The target was a PaaI family thioesterase from Planctomycetota.

Target sequence: MTAESTPNNPPPQRDWAQNRFATLLHLPPLEMRDGGARMEFVVEEIHLRPGGVVHGGVFATVLDTVTGYVGYIVGPPNHEVLTMQLNVNMTSTAKLGDRLIATAKALHSGRRTAVVHGELRRDDGKLLATGSATLFYVKGEISS

Starting antibody Fv, with VH and VL each numbered sequentially: VH: EVQLVESGGGLVKPGGSLKLSCAASGFDFDFWDLSWVRQTPEKRLEWVAMINDDGSKTYYPDSVKGRFTISRDNAKNTLYLQMSSLRSEDTAMYYCARITRLGALDYWGQGTLVTVSA VL: DIQMTQSPASQSASLGESVTITCLASQTINNALAWYQQKPGKSPQLLIYAASFLKDGVPSRFSGSGSGTKFSFKISSLQAEDFVSYYCQQFGNNPLTFGGGTKLEIK

Co-folded model of the target and the binder:
Amino acid sequence: MTAESTPNNPPPQRDWAQNRFATLLHLPPLEMRDGGARMEFVVEEIHLRPGGVVHGGVFATVLDTVTGYVGYIVGPPNHEVLTMQLNVNMTSTAKLGDRLIATAKALHSGRRTAVVHGELRRDDGKLLATGSATLFYVKGEISS
Amino acid sequence: EVQLVESGGGLVKPGGSLKLSCAASGFDFDFWDLSWVRQTPEKRLEWVAMINDDGSKTYYPDSVKGRFTISRDNAKNTLYLQMSSLRSEDTAMYYCARITRLGALDYWGQGTLVTVSA
Amino acid sequence: DIQMTQSPASQSASLGESVTITCLASQTINNALAWYQQKPGKSPQLLIYAASFLKDGVPSRFSGSGSGTKFSFKISSLQAEDFVSYYCQQFGNNPLTFGGGTKLEIK
């Protein structure tokens, strides 16, 4: 199956398959809705720590992913976005089969930075975690 | 605060030339792609040019291709539009605008009026 | 070229009401759509991009939805400053194209 790219304006969105860490954790692509970025997934065995609740690292990964995507889309073309700080407050646990919803919205854009806040909730609305990310923009050709 | 200020508009006869400028401040100019958009007297919005952050790539719709040239001077934080072979249908308010990653125009100048009339 | 058909061209409403403006794209643009507000004598200002993502600082009474070819823009609880013009813009394919605009007028 071949997707035809749009010529030269704007740059194509990143292919979700290239987010190898998210795909390793079976996280689905983000969607834009309700005024921000959103990811919804069901807790699987791979997400669990010993004791049968979701590993805190999964919450951090999900929140980093949704906040980073917001920073990516509001920022300049031709620049990569890096997480410089991620604070995660975990308020409740989740278990196998729970449906979790992560959302993020931008709060502030500076010259080379963005601040983005995110929340992770169960589908009944219970708050599981909050995140605050400070993101930094670097030129895409810096690695060369 | 992000600011874009256009200048150089005026009255010109058909077939004439005009160069517009857009002075930018409040952001890192050399990080951003930029565009010119015009608004006709009928209030229709039309894209007329785009340039990437280092100026190596430029894009135009067919309606102005070959007649308009977008350029930038990153040392002066200034965007330009060189217009030639002007026609009456080029009469419009010309805006410069900053382009986000996905192609939306998040900041616009206040515009400069170009009138092409015999 | 992708034609953007924006409707209605003009809409009357009262303070506190809600209105919905529609844009139809002549081919799929996935979510590559933005909404702009333009006050009289001023340049357009971005409100929404990627169909539904609010620009920072935009009040939550503004919302957008849709994907593919049909897109909606809604203002809930209309304020006096909202009675101005609105435009959609696609950025899924060159050339970038705009809808014809909607003028919102107070009853």
């Amino acid at each position: 199956m071949t997707a035809e790219s749009t010529p030269n304006n704007p740059p194509p969105q990143r292919d979700w398959a290239q987010n190898r860490f998210a795909t390793l954790l079976h996280l689905p692509p983000l969607e834009m809705r309700d005024g921000g970025a959103r990811m919804e997934f069901v807790v699987e065995e791979i997400h669990l720590r010993p004791g049968g609740v979701v590993h805190g690292g999964v919450f951090a990964t999900v929140l980093d992913t949704v906040t980073g995507y917001v920073g990516y889309i509001v920022g300049p073309p031709n620049h990569e976005v890096l997480t410089m700080q991620l604070n995660v407050n975990m308020t409740s646990t989740a278990k196998l089969g729970d449906r979790l919803i992560a959302t993020a919205k931008a709060l502030h854009s500076g010259r080379r930075t963005a601040v983005v806040h995110g929340e992770l909730r169960r589908d009944d609305g219970k708050l599981l975690a909050t995140g605050s990310a400070t993101l930094f923009y670097v030129k895409g050709e810096i690695s060369s | 605060e992000v600011q874009l200020v256009e200048s150089g508009g005026g009255l010109v006869k058909p077939g004439g030339s005009l160069k517009l400028s857009c002075a930018a401040s409040g952001f890192d100019f050399d990080f951003w792609d930029l565009s010119w958009v015009r608004q006709t007297p009928e209030k229709r919005l039309e894209w007329v040019a785009m340039i990437n952050d280092d100026g190596s790539k430029t894009y135009y719709p067919d309606s102005v291709k070959g007649r308009f040239t977008i350029s930038r001077d990153n040392a002066k934080n200034t965007l330009y539009l060189q217009m030639s072979s002007l026609r009456s249908e080029d009469t419009a308010m010309y805006y410069c605008a900053r382009i986000t990653r996905l192609g939306a125009l998040d900041y616009w100048g206040q515009g400069t009026l170009v009138t092409v009339s015999a | 070229d992708i034609q953007m058909t924006q409707s209605p061209a003009s809409q009357s409403a009262s303070l506190g009401e809600s209105v919905t403006i529609t844009c139809l794209a002549s081919q799929t643009i996935n979510n590559a759509l933005a909404w702009y507000q333009q006050k009289p004598g001023k340049s357009p200002q971005l409100l929404i991009y990627a169909a539904s993502f609010l620009k920072d600082g935009v009040p939550s009474r503004f919302s957008g939805s849709g994907s593919g070819t049909k897109f909606s823009f809604k203002i809930s609880s209309l304020q006096a400053e909202d009675f101005v013009s609105y435009y959609c813009q696609q950025f899924g394919n060159n050339p970038l194209t705009f809808g014809g605009g909607t003028k919102l007028e107070i009853k």

All the structures and binding effects that follow were predicted by computation, and none was measured in a laboratory.

The first design combined VH F31I and Y59H. In CDR-H1, F31 had rested against target P76, H79 and R112, while Y59 in CDR-H2 had touched target N8. The predicted consequence was stronger binding, and this became the working design. The pose shifted: VH I31 kept target P76 and H79 but traded R112 for R111, VH H59 met target P7, and VH D30 gained a salt bridge to target R111. The smaller side chains may have let the antibody settle differently, though neither could be credited alone.

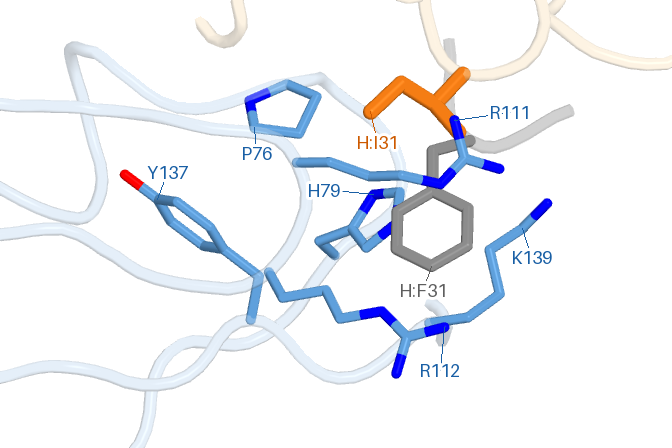
VH F31I near target P76, H79, R111 and R112, with the old side chain gray, the new one orange and target residues blue. The close-ups each come from a single predicted structure, whose polar contacts are dashed; the text follows the consensus of the predictions, so the two can differ.

Next came VH D53E and R101F. D53 had formed a salt bridge with target K139. R101, in CDR-H3, had lain against target Y72, I73, P77 and H79, hydrogen bonding to the backbone of P76 and H79. For this variant, predicted affinity declined sharply, and it was set aside. No reliable pose emerged, but a likely cause was that phenylalanine cannot donate hydrogen bonds to backbone carbonyls as arginine does.

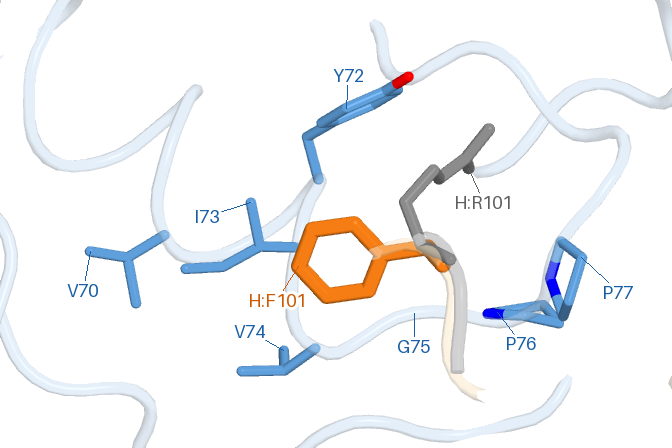
VH R101F, laid onto the earlier design's pose, near target Y72, I73, P76 and P77.

The third design brought together VH D53Y and, in CDR-L1, VL N30Y and N31Y. VH D53 had paired with target K139, VL N30 had lacked a steady partner, and VL N31 had hydrogen bonded to target Q13. In the calculations, the trio appeared to boost binding, and all three were kept. In a shifted pose, VH Y53 leaned on target N78, and VL Y30 on target P11, Q13 and R14. VL Y31 reached target P11, P12, M32 and I73 and hydrogen bonded to Y69. The added aromatic surface plausibly outweighed the lost salt bridges to target K139 and R111.

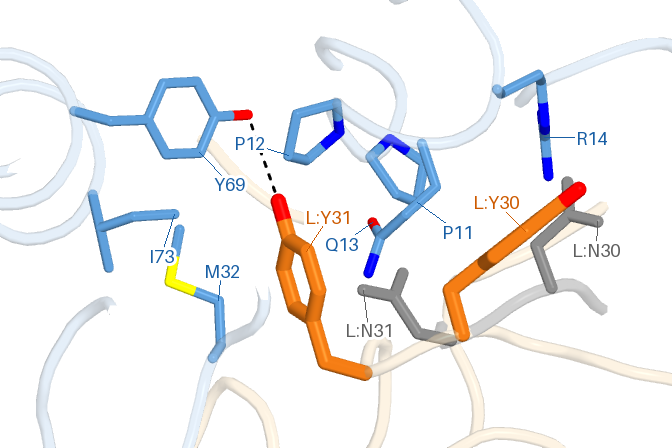
VL N30Y and N31Y near target P11, P12, Q13, R14, M32, Y69 and I73.

VH H59Y was then paired with VL G92Q in CDR-L3. The histidine had touched target P7, and the glycine had only grazed target R14. This variant came out at predicted parity, so the working design stood. VH Y59 found no lasting contact, VL Q92 merely brushed target P12, and VL Y30 let go of target P11. These contacts near the target's N-terminus seemed to matter little.

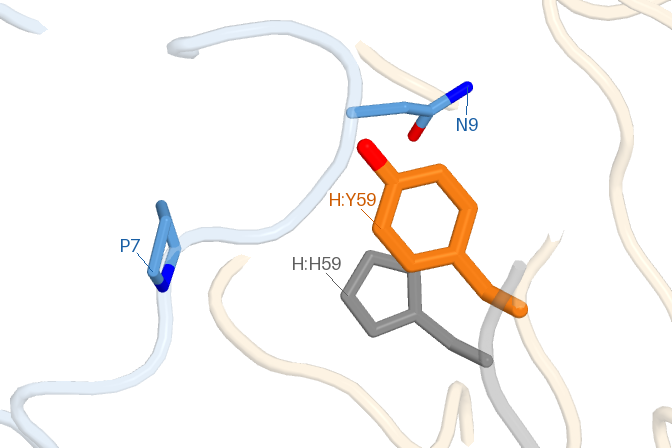
VH H59Y near target P7 and N9.

The fifth design changed neighbours in CDR-H3, with VH T100R and R101K. T100 had made no steady contact, whereas R101 had hydrogen bonded to the backbone of target Y72, P76 and H79. Under these substitutions the modelled interface became stronger, and both were carried forward. VH K101 preserved those bonds, and VH R100 added one to the backbone of target I73, although VL Y31 lost its bond to target Y69. Carbonyls at the end of a helix often welcome positive donors, which may explain why this pair suited the site.

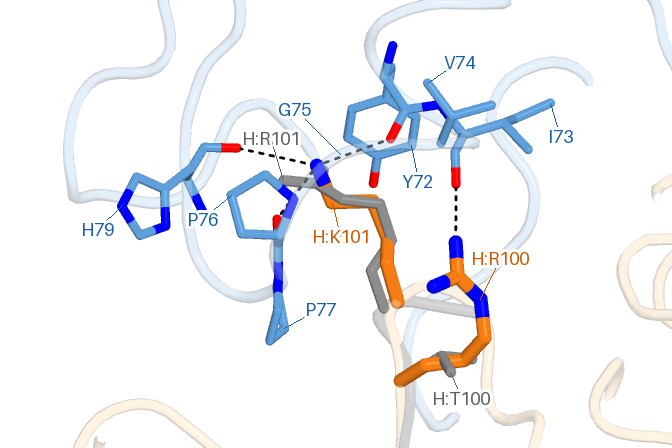
VH T100R and R101K near target Y72, I73, P76, P77 and H79.

VH K101W and L102M followed. The lysine had held the backbone of target Y72, P76 and H79, and the leucine had touched target N9 and I73. This variant's predicted binding fell far below that of the working design, and it was dropped. It could not be placed on the target with confidence. As with phenylalanine earlier, suspicion fell on a bulky ring replacing the charged donor at VH 101, although that substitution was not tested alone.

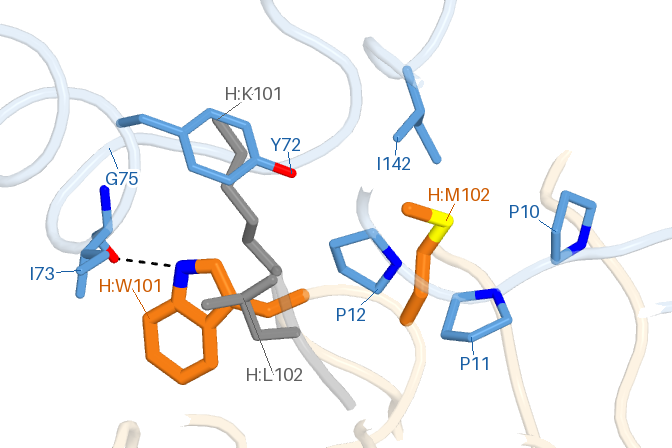
VH K101W and L102M near target P10, P11, P12, Y72 and I73.

The seventh design carried VL F53Q, N93D and N94Q. F53, in CDR-L2, had nestled among target M32, G35, G36, I73 and V74. N94 had touched target P7, which N93 only skimmed. The computed consequence was greatly weakened binding, and none was kept. VL Q53 retained only target M32 and G35, while VL D93 gained a salt bridge to target R14 and VL Q94 bonded to the backbone of target S5. Those polar gains apparently could not repay the loss of a phenyl ring from a largely nonpolar patch.

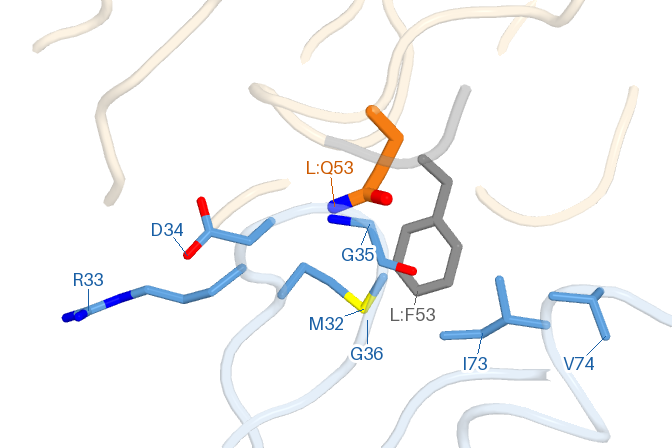
VL F53Q near target M32, G35, G36, I73 and V74.

Then came VH W32Y and L102M with VL A32D. VH W32 had rested on target P77, VH L102 had met target N9 and I73, and VL A32 had just reached target P11. For this variant, predicted affinity improved, making it the working design. The pose moved, with VH Y32 still on target P77 and VH M102 on target I73, while VL D32 formed a salt bridge to target R14. That charge pair was a plausible contributor. Methionine's acceptance here also pointed to VH K101W as the trouble in the sixth design.

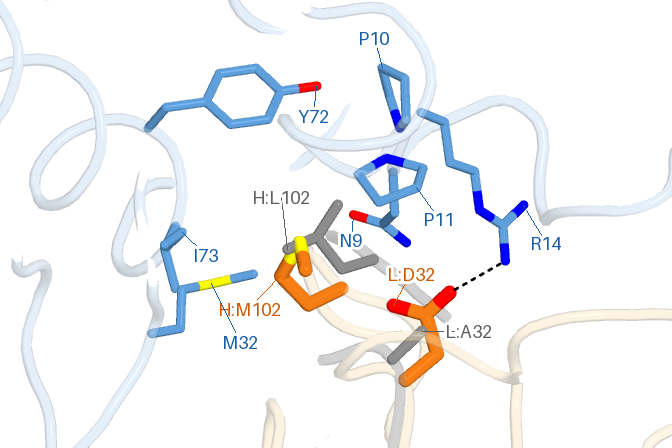
VH L102M and VL A32D near target N9, P11, R14 and I73.

The ninth design joined VH D54E to VL G92Q and L96F. Of the old residues, only the glycine had made even glancing contact, with target E4, S5 and R14. By the calculations, the set appeared neutral, and it was not adopted. VL F96 reached target S5, VL Q92 stayed at the margin, and VH E54 sat near the like charge of target E141. A little packing may have offset a little repulsion, or neither may have mattered.

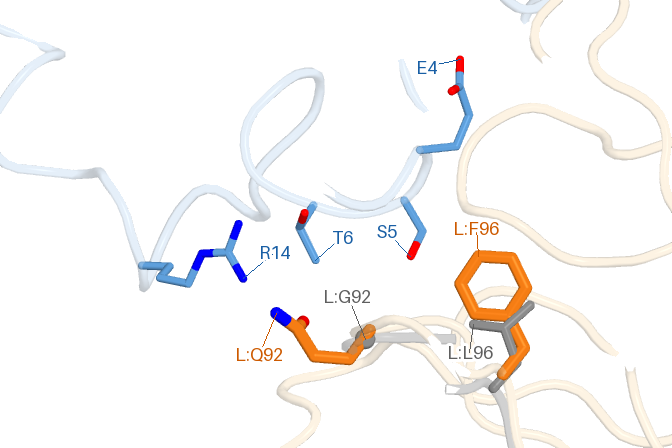
VL G92Q and L96F near target E4, S5, T6 and R14.

VL G92Q was also tried with VH I99Q. The glycine had skirted target E4, S5 and R14, and the isoleucine had scarcely met target P77. The result was parity in predicted affinity, leaving the working design unchanged. VL Q92 made a hydrogen bond to target N8, backbone to backbone, and VH D33 bonded to target N78, but VL D32 lost its salt bridge to target R14. The gains and the loss may have cancelled.

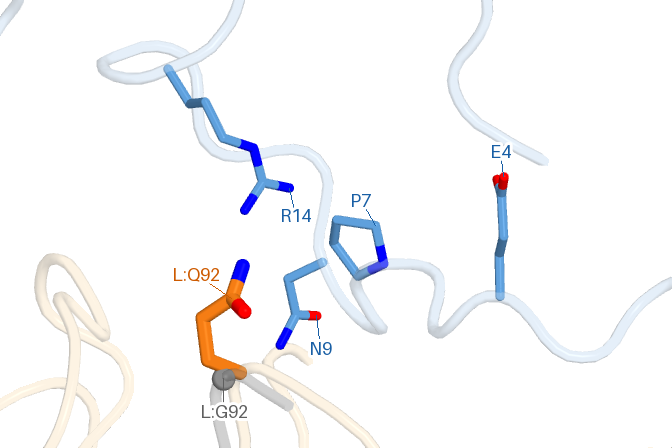
VL G92Q near target E4, P7, N9 and R14.

The eleventh design paired VL G92Q with VL P95R. G92 had the same faint contacts as before, and P95 had no regular partner on the target. Under this pair, the interface was predicted to become stronger, and both entered the working design. VL Q92 now hydrogen bonded to target R14, while VL R95 made no steady contact. Since G92Q had appeared in three neutral designs, replacing the proline may have helped the loop position the glutamine, though the contacts alone did not establish that.

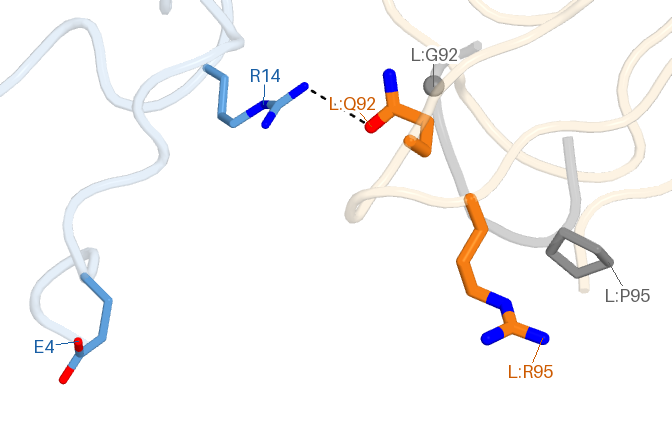
VL G92Q and P95R near target E4 and R14.

Next were VH D30S and VL F53A. The aspartate had lightly touched target K139, and the phenylalanine had covered target M32, G35, G36, I73 and V74. In predicted binding this variant badly underperformed the working design, and it was discarded. VL A53 only grazed target G35, VH S30 had no stable contact, and VH D28 lost its salt bridge to target R111. A methyl group was probably too small to fill the space left by the ring.

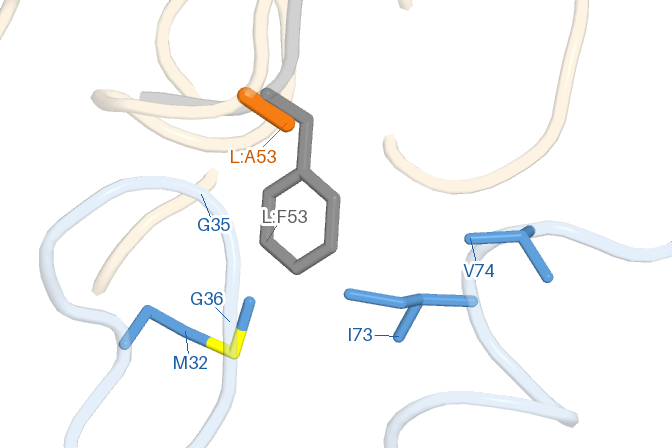
VL F53A near target M32, G35, G36, I73 and V74.

The thirteenth design introduced VH Y53N and I99R. Y53 had leaned on target N78, and I99 had lain at the edge of target P77. The predicted consequence was preserved binding, and the working design stayed as it was. VH N53 still met target N78, and VH R99 hardly reached target P77. The contact at VH 53 therefore seemed not to require an aromatic ring.

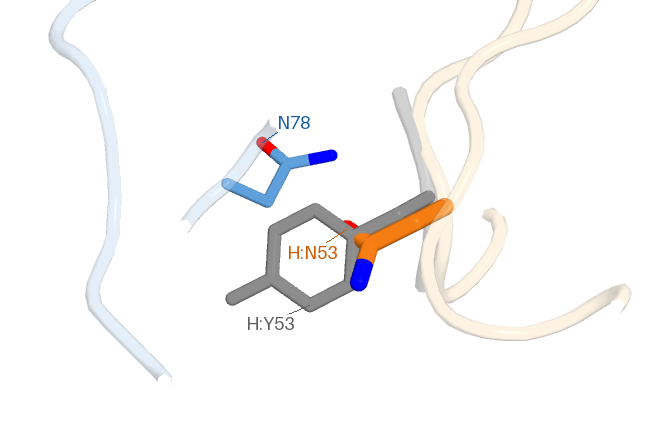
VH Y53N beside target N78.

VL Y30F, S52Y and F53G came next. Y30 had lain against target R14, and S52 had fitted beside target R33 and D34, hydrogen bonding to the backbone of D34 and G35. F53 had occupied its patch between target M32 and V74. For this variant, computed affinity declined steeply, and it was not retained. In the shifted pose, VL F30 kept target R14, but VL Y52 touched only target M32 and VL G53 had no lasting contact. Losing both the serine's bonds and the phenyl ring probably undid the grip of CDR-L2.

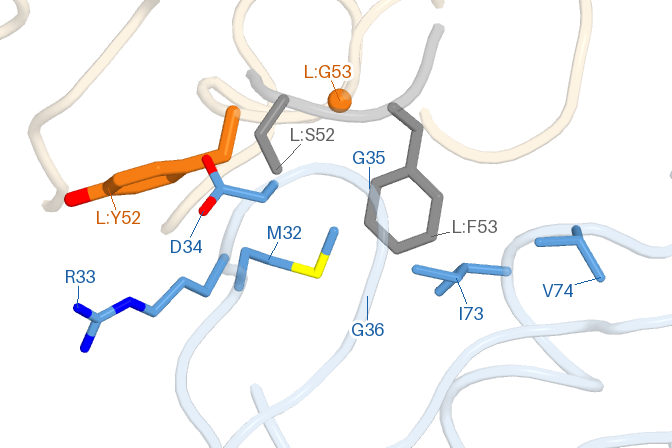
VL S52Y and F53G near target M32, R33, D34, G35, I73 and V74.

The fifteenth design combined VL Y49V, F53Y and Q92T. Framework residue Y49 had brushed target I73 and V74, F53 had sat on target M32, G35, G36, I73 and V74, and Q92 had bonded to target R14. In the calculations, the set appeared to compromise binding severely, and it was rejected. VL Y53 kept most of the patch but lost target M32, VL V49 fell out of contact, and VL T92 lacked the bond to target R14. VL Y31 and S52 also lost bonds to the target backbone. The added hydroxyl may have disturbed a snug fit, though the other substitutions could have shared the blame.

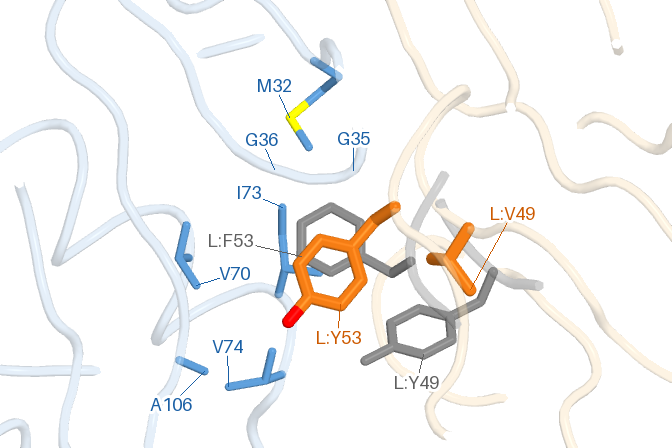
VL F53Y and Y49V near target M32, G35, G36, I73 and V74.

The best design overall was the eleventh, predicted to bind far better than the start and with a confidently modelled interface. It carried VH F31I, W32Y, D53Y, Y59H, T100R, R101K and L102M, together with VL N30Y, N31Y, A32D, G92Q and P95R.

Its sequence was: VH: EVQLVESGGGLVKPGGSLKLSCAASGFDFDIYDLSWVRQTPEKRLEWVAMINYDGSKTHYPDSVKGRFTISRDNAKNTLYLQMSSLRSEDTAMYYCARIRKMGALDYWGQGTLVTVSA VL: DIQMTQSPASQSASLGESVTITCLASQTIYYDLAWYQQKPGKSPQLLIYAASFLKDGVPSRFSGSGSGTKFSFKISSLQAEDFVSYYCQQFQNNRLTFGGGTKLEIK

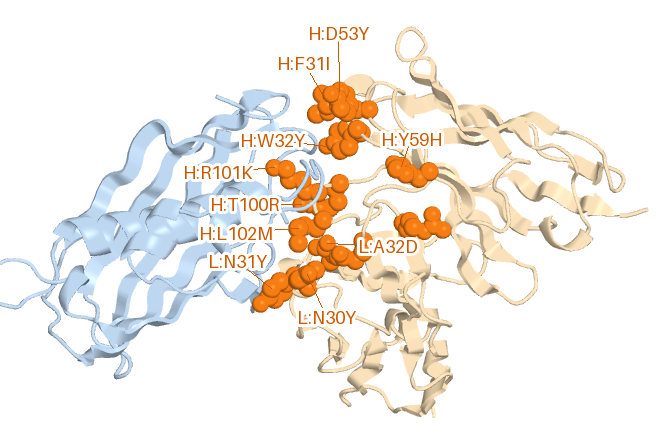
The whole final complex, with the target pale blue, the binder pale orange and side chains that differ from the start as orange spheres.

What, then, did this target want from a binder? The predictions favored two anchors. One was a flexible, positive hydrogen bond donor at VH 101, lysine or arginine, facing the backbone of target Y72, P76 and H79, with VH R100 bonding alongside. The other was phenylalanine at VL 53, on the patch formed by target M32, G35, G36, I73 and V74, next to a small serine at VL 52 that bonded to the target's loop backbone.

Around those anchors, the favored designs placed nonpolar or aromatic side chains at VH 31, 32 and 102, against target H79, P77 and I73 respectively. They had tyrosines at VL 30 and 31 over target Q13, R14 and M32, and offered target R14 an acidic or polar partner at VL 32 or 92. VH 53, 59 and 99 were more forgiving. The things to avoid, though each was seen only alongside other substitutions, were an aromatic ring at VH 101 and a smaller or more polar residue at VL 53, even one as similar as tyrosine.